Engineer: A glutamate on one strand of the target, Escherichia coli single-stranded DNA-binding protein, offers our antibody Fv both its side chain and its backbone.

The target is: MAKITLDTRDLLIVVVEEGDDVIEVNTFSYQEKDKNGEPVFNDDGSKKMVERESRIQKMLLERGRERIEIVVPVNEGQPPYSVGRYLIHPSYFKVNERGAINTARPWDLVFIPLDSKDGKDKL

The starting Fv is: VH: EVQLVESGGGLVQPGGSLRLSCAASGFTISDYIMHWVRQAPGKGLEWVASIDPKYDRFSYADSVKGRFTISADTSKNTAYLQMNSLRAEDTAVYYCARDRSLSGDFLFILSAMAYWGQGTLVTVSS VL: DIQMTQSPSSLSASVGDRVTITCRASQSISYSLAWYQQKPGKAPKLLIYSAITLQSGVPSRFSGSRSGTDFTLTISSLQPEDFATYYCQQYATGNNPITFGQGTKVEIK

Modelled complex:
Amino acid sequence: MAKITLDTRDLLIVVVEEGDDVIEVNTFSYQEKDKNGEPVFNDDGSKKMVERESRIQKMLLERGRERIEIVVPVNEGQPPYSVGRYLIHPSYFKVNERGAINTARPWDLVFIPLDSKDGKDKL
Amino acid sequence: EVQLVESGGGLVQPGGSLRLSCAASGFTISDYIMHWVRQAPGKGLEWVASIDPKYDRFSYADSVKGRFTISADTSKNTAYLQMNSLRAEDTAVYYCARDRSLSGDFLFILSAMAYWGQGTLVTVSS
Amino acid sequence: DIQMTQSPSSLSASVGDRVTITCRASQSISYSLAWYQQKPGKAPKLLIYSAITLQSGVPSRFSGSRSGTDFTLTISSLQPEDFATYYCQQYATGNNPITFGQGTKVEIK
Repeated sequence: MAKITLDTRDLLIVVVEEGDDVIEVNTFSYQEKDKNGEPVFNDDGSKKMVERESRIQKMLLERGRERIEIVVPVNEGQPPYSVGRYLIHPSYFKVNERGAINTARPWDLVFIPLDSKDGKDKL
Repeated sequence: EVQLVESGGGLVQPGGSLRLSCAASGFTISDYIMHWVRQAPGKGLEWVASIDPKYDRFSYADSVKGRFTISADTSKNTAYLQMNSLRAEDTAVYYCARDRSLSGDFLFILSAMAYWGQGTLVTVSS
Repeated sequence: DIQMTQSPSSLSASVGDRVTITCRASQSISYSLAWYQQKPGKAPKLLIYSAITLQSGVPSRFSGSRSGTDFTLTISSLQPEDFATYYCQQYATGNNPITFGQGTKVEIK
């Protein structure tokens, strides 16, 4: 299988550190909205609350000296990304009806693992 | 220039109420997550409350839950902290702060508090 | 709740010294940690976010590092304007309360 060695210094690289290969599950609630976006109430007049679960994994985004924590949604049934280095999968970039390049939704974000040996990244 | 100016502090009896205001300029308050942080005299920093104004989502420290209400008024570009049933231990300088995170992230994602006001003193004393 | 244990509570140092302040989180918080500087009578000032990322306008003598749940703020060569109290702060998730360390007062020797 042929591999390509990349100079990743100026590329967006996502890093999962040792100990960060876990999914963080949080719950939050908000008032239910109907199909028209209007708030919903219970029969007694109180706000009808919806509980949602968020599933995230925290990672480090690097580009040269720029390093910042990012929060990545991890869909139900999806395992956490393992310890390692990654590129953003090209499917995250879409062309709209006007021919401009836009990004997909955060939960559509997928990563391509890099094989990091001898201080080099390979696809 | 980003600026936050707190007001509404003062002397109040235990059991009383105050409303603090945080007037924002240089940015639109509904675009960012906002916080209230307090500091008792000679003590450390204590988080009080946060709001994500776009989704009207908020959270409170256990010590103030049920007594304090955080809100924002986009038309006045101002955040508020309504403080009821005040206790002596609520005596502090109250700061408002703007988070680095934009309002409207689907996860109520926080970062660090990049901009702070100069604070307003609340004294709860009989 | 996530407890932040900050040490030391105070230290004395001279101009030019290397100063190291630590915070330990009671559970994993990934890189969700900030460092603040506060001078008497003033609001806190953000120095570091994402545990390791220098805030714009902050001198490069300040740096942050992470090892597991242990976090370090380092001032490589202390300047007269660096005598202040320093706080760490975790922001791990929206469900956990935000918590600060107890503070570290850096005083002139």

Analyst: That is target Glu69, numbering each chain sequentially, and light-chain Ser30, Tyr31, Ser32 and Ser50 gather around it. All structures and binding changes here are computed, not measured.

Engineer: Is it true that light-chain Ser32Glu + Ser50Thr + Tyr91Arg with heavy-chain Ile109Pro leaves binding unaffected?

Analyst: No, predicted binding drops sharply. Light-chain Ser32 originally hydrogen-bonds to target Lys58 and Glu69, which Tyr91 grazes, while Ser50 rests against target Ile68 and Glu69. Heavy-chain Ile109 meets target Val71. The variant cannot be placed reliably. A new acid beside Glu69 may be repelled, but no mutation is isolated.

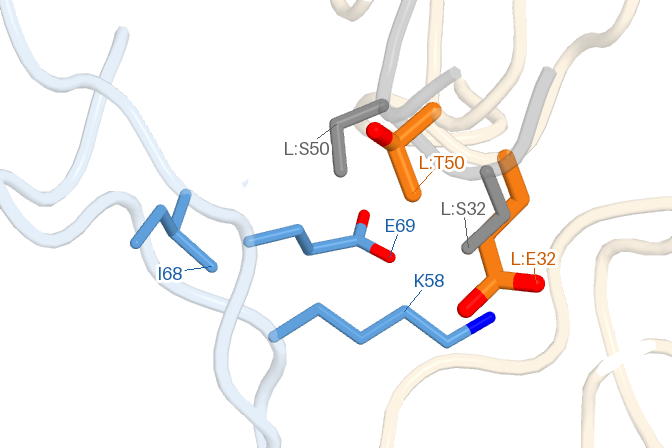
Light-chain Ser32Glu + Ser50Thr beside target Lys58, Ile68 and Glu69, with old side chains gray, new ones orange and target residues blue. Each close-up shows one of several predicted models, with close polar atoms joined by dashes; a bond that most other predictions lack is treated as absent in the text.

Engineer: What is the impact of heavy-chain Ala112Pro on binding strength?

Analyst: Predicted strength decreases. Neither residue at this CDR-H3 position touches the target steadily, yet the pose shifts. Heavy-chain Ile109 leaves target Val71 and light-chain Ala92 loses its backbone hydrogen bond to target Lys58, despite a new salt bridge elsewhere. Proline may reshape the loop by restricting its backbone.

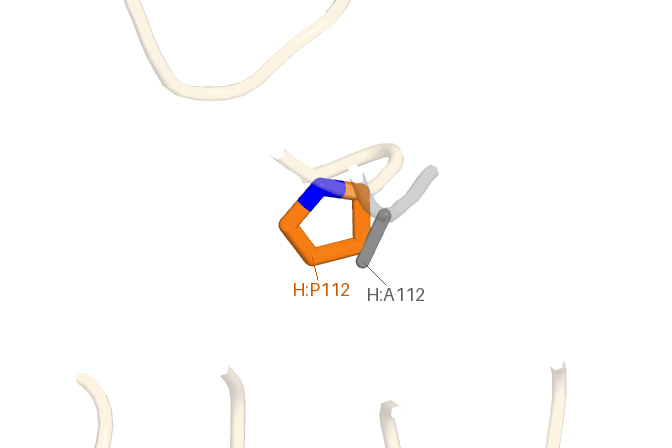
Heavy-chain Ala112Pro, with no target residue near enough to draw.

Engineer: Is light-chain Ser28Ala + Ile52Tyr + Tyr91Asp + Thr93Leu likely to be harmful?

Analyst: Yes, it is predicted to be very harmful. In the incumbent, light-chain Ile52 lies against target Arg67 and Thr93 against target Glu24, while Ser28 and Tyr91 make only glancing contact. No dependable pose emerges afterwards. Aspartate near target Glu69 could be unfavorable, though any of these mutations might contribute.

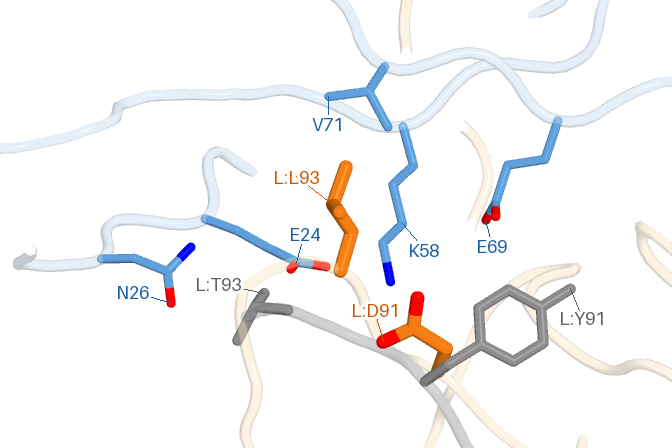
Light-chain Thr93Leu + Tyr91Asp with target Glu24, Asn26, Lys58, Glu69 and Val71.

Engineer: How does light-chain Ser50Asp alter recognition of the target?

Analyst: Modelled recognition worsens. This CDR-L2 serine touches target Ile68 and hydrogen-bonds to the Glu69 backbone. Aspartate gives up both and puts its negative charge against Glu69, so repulsion is a plausible cause. New contacts from heavy-chain Phe58 to target Ser29 and Met49 apparently do not compensate.

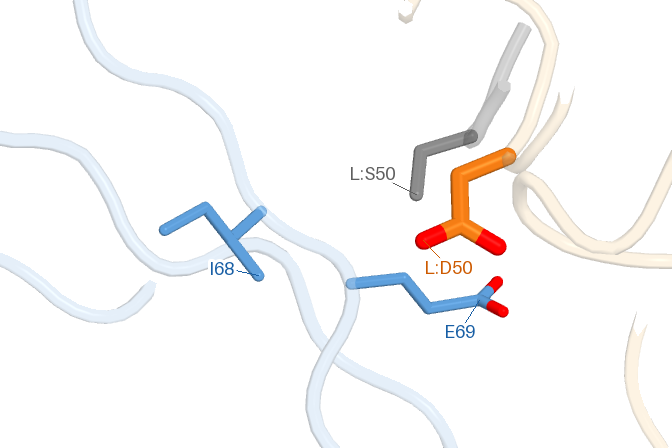
Light-chain Ser50Asp with target Ile68 and Glu69.

Engineer: Would light-chain Ser32Tyr + Tyr49Gly + Ile52Thr + Thr53Ser leave binding as it is?

Analyst: No, computed binding falls steeply. Beforehand, light-chain Ser32 bonds to target Lys58 and Glu69, framework Tyr49 covers target Ile68, and Ile52 and Thr53 engage target Arg67. The variant's placement is too uncertain to read. Tyrosine may crowd the serine's niche while glycine removes packing, but their effects cannot be separated.

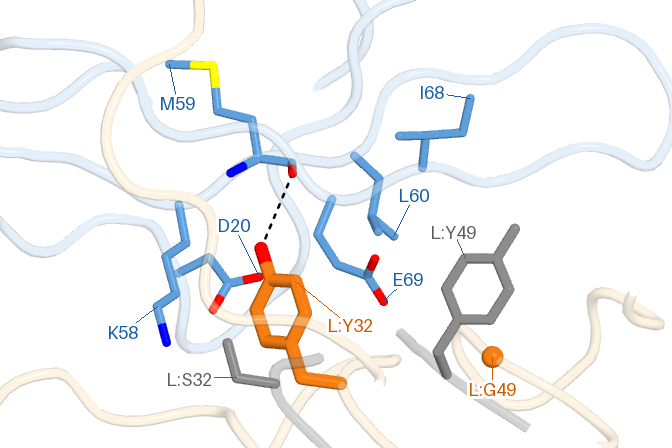
Light-chain Ser32Tyr + Tyr49Gly with target Lys58, Leu60, Ile68 and Glu69.

Engineer: Identify the impact of light-chain Tyr31His on binding strength.

Analyst: Predicted strength increases, making this the incumbent. In CDR-L1, histidine keeps tyrosine's hydrogen bond to target Glu17, its backbone bond to Glu69 and its packing against these and Leu60. Light-chain Arg66 gains a salt bridge to target Glu17, while light-chain Ser30 loses its bond to Glu69. The smaller ring perhaps gives the arginine room.

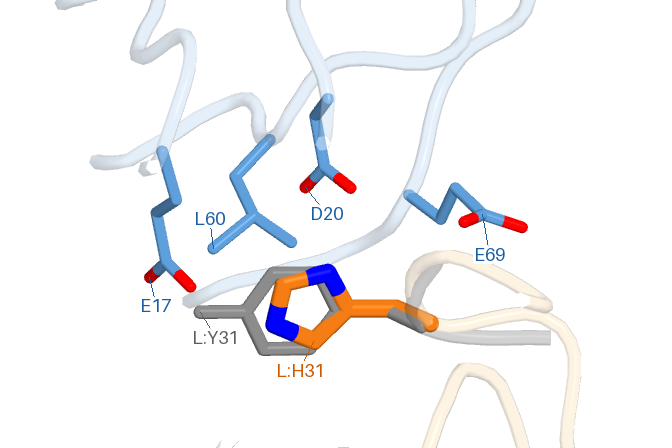
Light-chain Tyr31His with target Glu17, Asp20, Leu60 and Glu69.

Engineer: Is heavy-chain Ile33Val + Lys54Tyr likely to hurt binding?

Analyst: No, the prediction is roughly neutral, so the incumbent stays. Position 33 in CDR-H1 has no lasting target contact either way. In CDR-H2, Tyr54 adds a backbone hydrogen bond to target Lys33 that lysine lacks, without evident benefit.

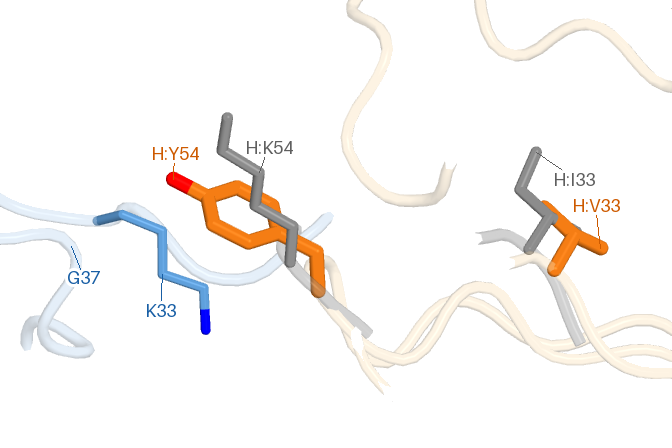
Heavy-chain Ile33Val + Lys54Tyr with target Lys33 and Gly37.

Engineer: What does light-chain Thr93Asn do to recognition?

Analyst: Modelled recognition is essentially unchanged, and threonine stays. This CDR-L3 position trades hydrogen bonding with target Glu24 for bonding with Asn26, plausibly an even exchange between polar partners.

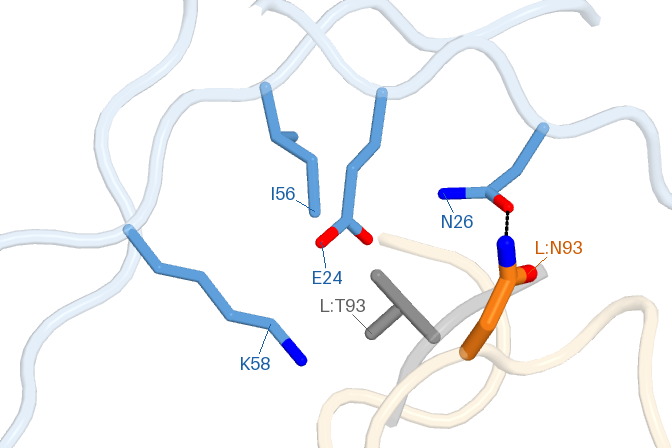
Light-chain Thr93Asn with target Glu24, Asn26, Ile56 and Lys58.

Engineer: Is binding indifferent to heavy-chain Phe106Gly?

Analyst: No, it is expected to drop. In this comparison both residues merely brush target Phe28, so their own contacts do not explain it. The pose moves, costing heavy-chain Asp56 a salt bridge to target Lys47 and light-chain His31 its packing against target Glu17, although heavy-chain Phe58 gains contacts. Glycine may loosen CDR-H3.

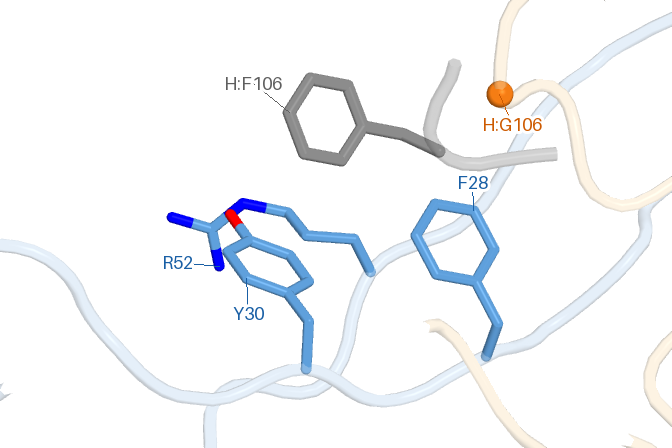
Heavy-chain Phe106Gly with target Phe28, Tyr30 and Arg52.

Engineer: How does binding strength respond to light-chain Ser30Ala + Gly94Pro?

Analyst: Computed strength rises, and both mutations join the incumbent. Light-chain Ala30 gives up serine's hydrogen bond to target Asp20 but still leans on Lys58. In CDR-L3, Pro94 packs against target Asn26, replacing glycine's backbone hydrogen bond. Proline may steady the loop, though the gain belongs to the pair.

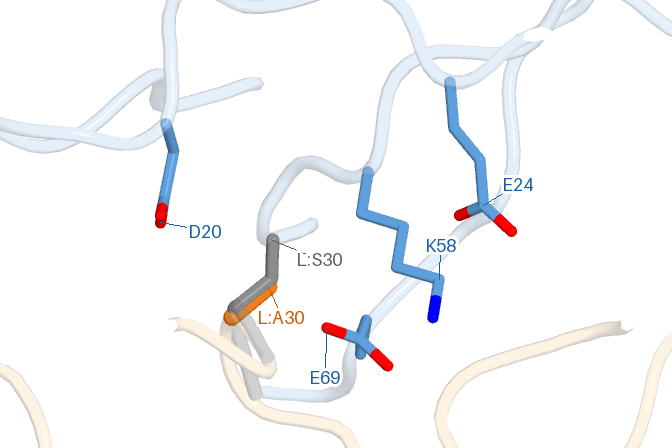
Light-chain Ser30Ala with target Asp20, Glu24, Lys58 and Glu69.

Engineer: Should we expect harm from light-chain Ser28Pro + Ser32Gly?

Analyst: Yes, severe harm is predicted. Light-chain position 28 loses its faint contact with target Gly19 and Asp20. Light-chain Gly32 scarcely reaches target Glu69, and serine's hydrogen bonds to it and Lys58 disappear. Packing against target Ile68 and Pro106 also suffers. The missing hydroxyl is the likelier cause, but proline may share the blame.

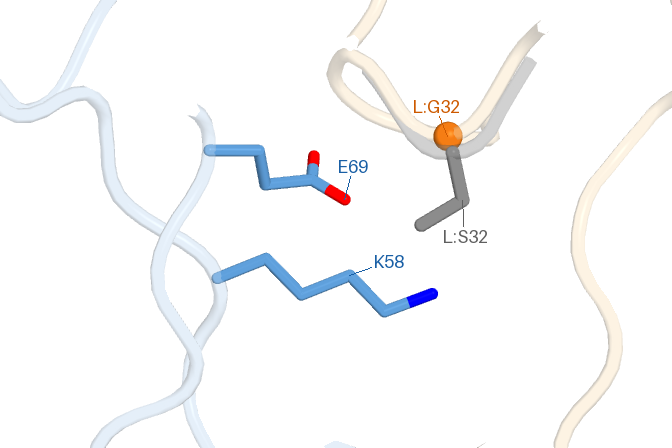
Light-chain Ser32Gly with target Lys58 and Glu69.

Engineer: How does heavy-chain Lys54Tyr + Leu107Phe with light-chain Ile52Val + Thr53Gln change recognition?

Analyst: Predicted recognition improves, and the whole set is carried forward. Heavy-chain Leu107 lies against target Phe28, Arg52 and Ser54, whereas phenylalanine settles among target Ile56, Val71, Pro73, Pro106 and Trp107, a hydrophobic patch that should suit an aromatic ring. Heavy-chain Phe106 leaves those prolines and engages target Arg52, as do heavy-chain Tyr55 and Phe108.

Light-chain Val52 keeps target Arg67 but loses Leu60. Light-chain Gln53 retains the bond to the Arg67 backbone and adds packing against target Ile68. Heavy-chain Tyr54 bonds to target Lys33, as in its earlier neutral trial. Repacking of CDR-H3 is an attractive explanation, but this trial does not isolate it.

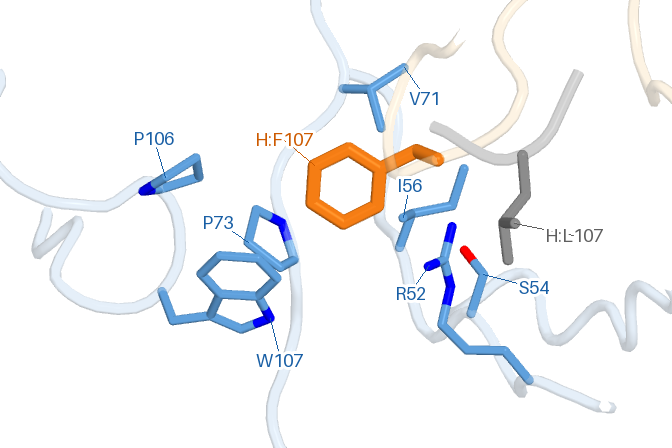
Heavy-chain Leu107Phe with target Arg52, Ile56, Val71, Pro73, Pro106 and Trp107.

Engineer: Does heavy-chain Tyr54Lys + Tyr55Gly + Ser111Gly with light-chain Gln53Thr leave binding unaffected?

Analyst: No, modelled binding drops. The reversions remove the bond to target Lys33 and glutamine's packing against target Ile68. Heavy-chain Gly55 cannot replace tyrosine's packing against target Tyr30 or its hydrogen bond to Arg52, and heavy-chain Phe108 loses those partners too. Heavy-chain position 111 has no steady contact either way. The losses may add up.

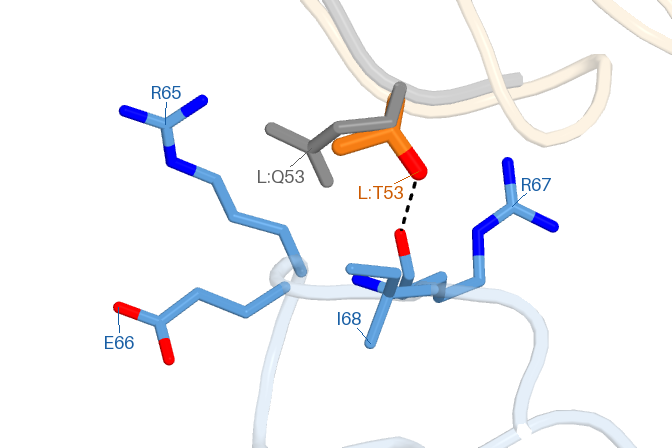
Light-chain Gln53Thr with target Arg65, Glu66, Arg67 and Ile68.

Engineer: What effect does heavy-chain Phe106Leu with light-chain Ser32Pro have on binding strength?

Analyst: Predicted strength decreases greatly. In the incumbent, heavy-chain Phe106 sits against target Arg52 and Trp107, and light-chain Ser32 bonds to target Lys58 and Glu69. The variant yields no trustworthy pose. Proline lacks serine's hydroxyl and backbone NH, which could undo that bonding, although leucine may matter too.

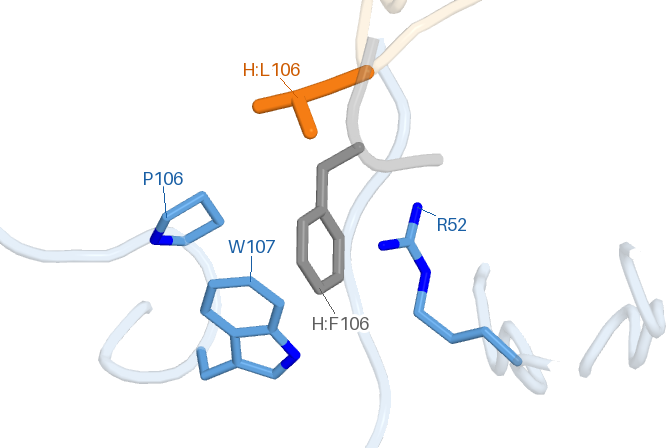
Heavy-chain Phe106Leu, laid onto the earlier design's pose, with target Arg52, Pro106 and Trp107.

Engineer: Which design is best overall?

Analyst: It carries heavy-chain Lys54Tyr + Leu107Phe and light-chain Ser30Ala + Tyr31His + Ile52Val + Thr53Gln + Gly94Pro. It is predicted to bind far better than the start, with a confidently modelled interface.

Its sequence is: VH: EVQLVESGGGLVQPGGSLRLSCAASGFTISDYIMHWVRQAPGKGLEWVASIDPYYDRFSYADSVKGRFTISADTSKNTAYLQMNSLRAEDTAVYYCARDRSLSGDFFFILSAMAYWGQGTLVTVSS VL: DIQMTQSPSSLSASVGDRVTITCRASQSIAHSLAWYQQKPGKAPKLLIYSAVQLQSGVPSRFSGSRSGTDFTLTISSLQPEDFATYYCQQYATPNNPITFGQGTKVEIK

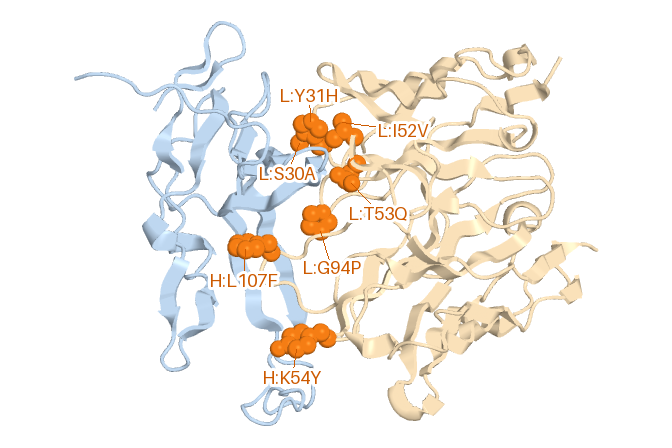
The final complex, with the target pale blue, the binder pale orange and side chains that differ from the start as orange spheres.

Engineer: What does this target want from a binder?

Analyst: The predictions favor small, uncharged hydrogen-bonding residues at light-chain 32 and 50, facing target Glu69 and nearby Lys58. Every variant replacing Ser32 fares far worse, though always alongside other mutations. They prefer histidine to tyrosine at light-chain 31, with light-chain Arg66 pairing with target Glu17 and Asp20, and they favor light-chain Ala30 and Pro94 together.

On the heavy chain they favor aromatics: Phe107 in the patch around target Val71 and Trp107, and Tyr55, Phe106 and Phe108 around target Arg52, though much of that evidence comes from combined mutations. They disfavor acids near target Glu69, glycine at heavy-chain 106 and proline at heavy-chain 112.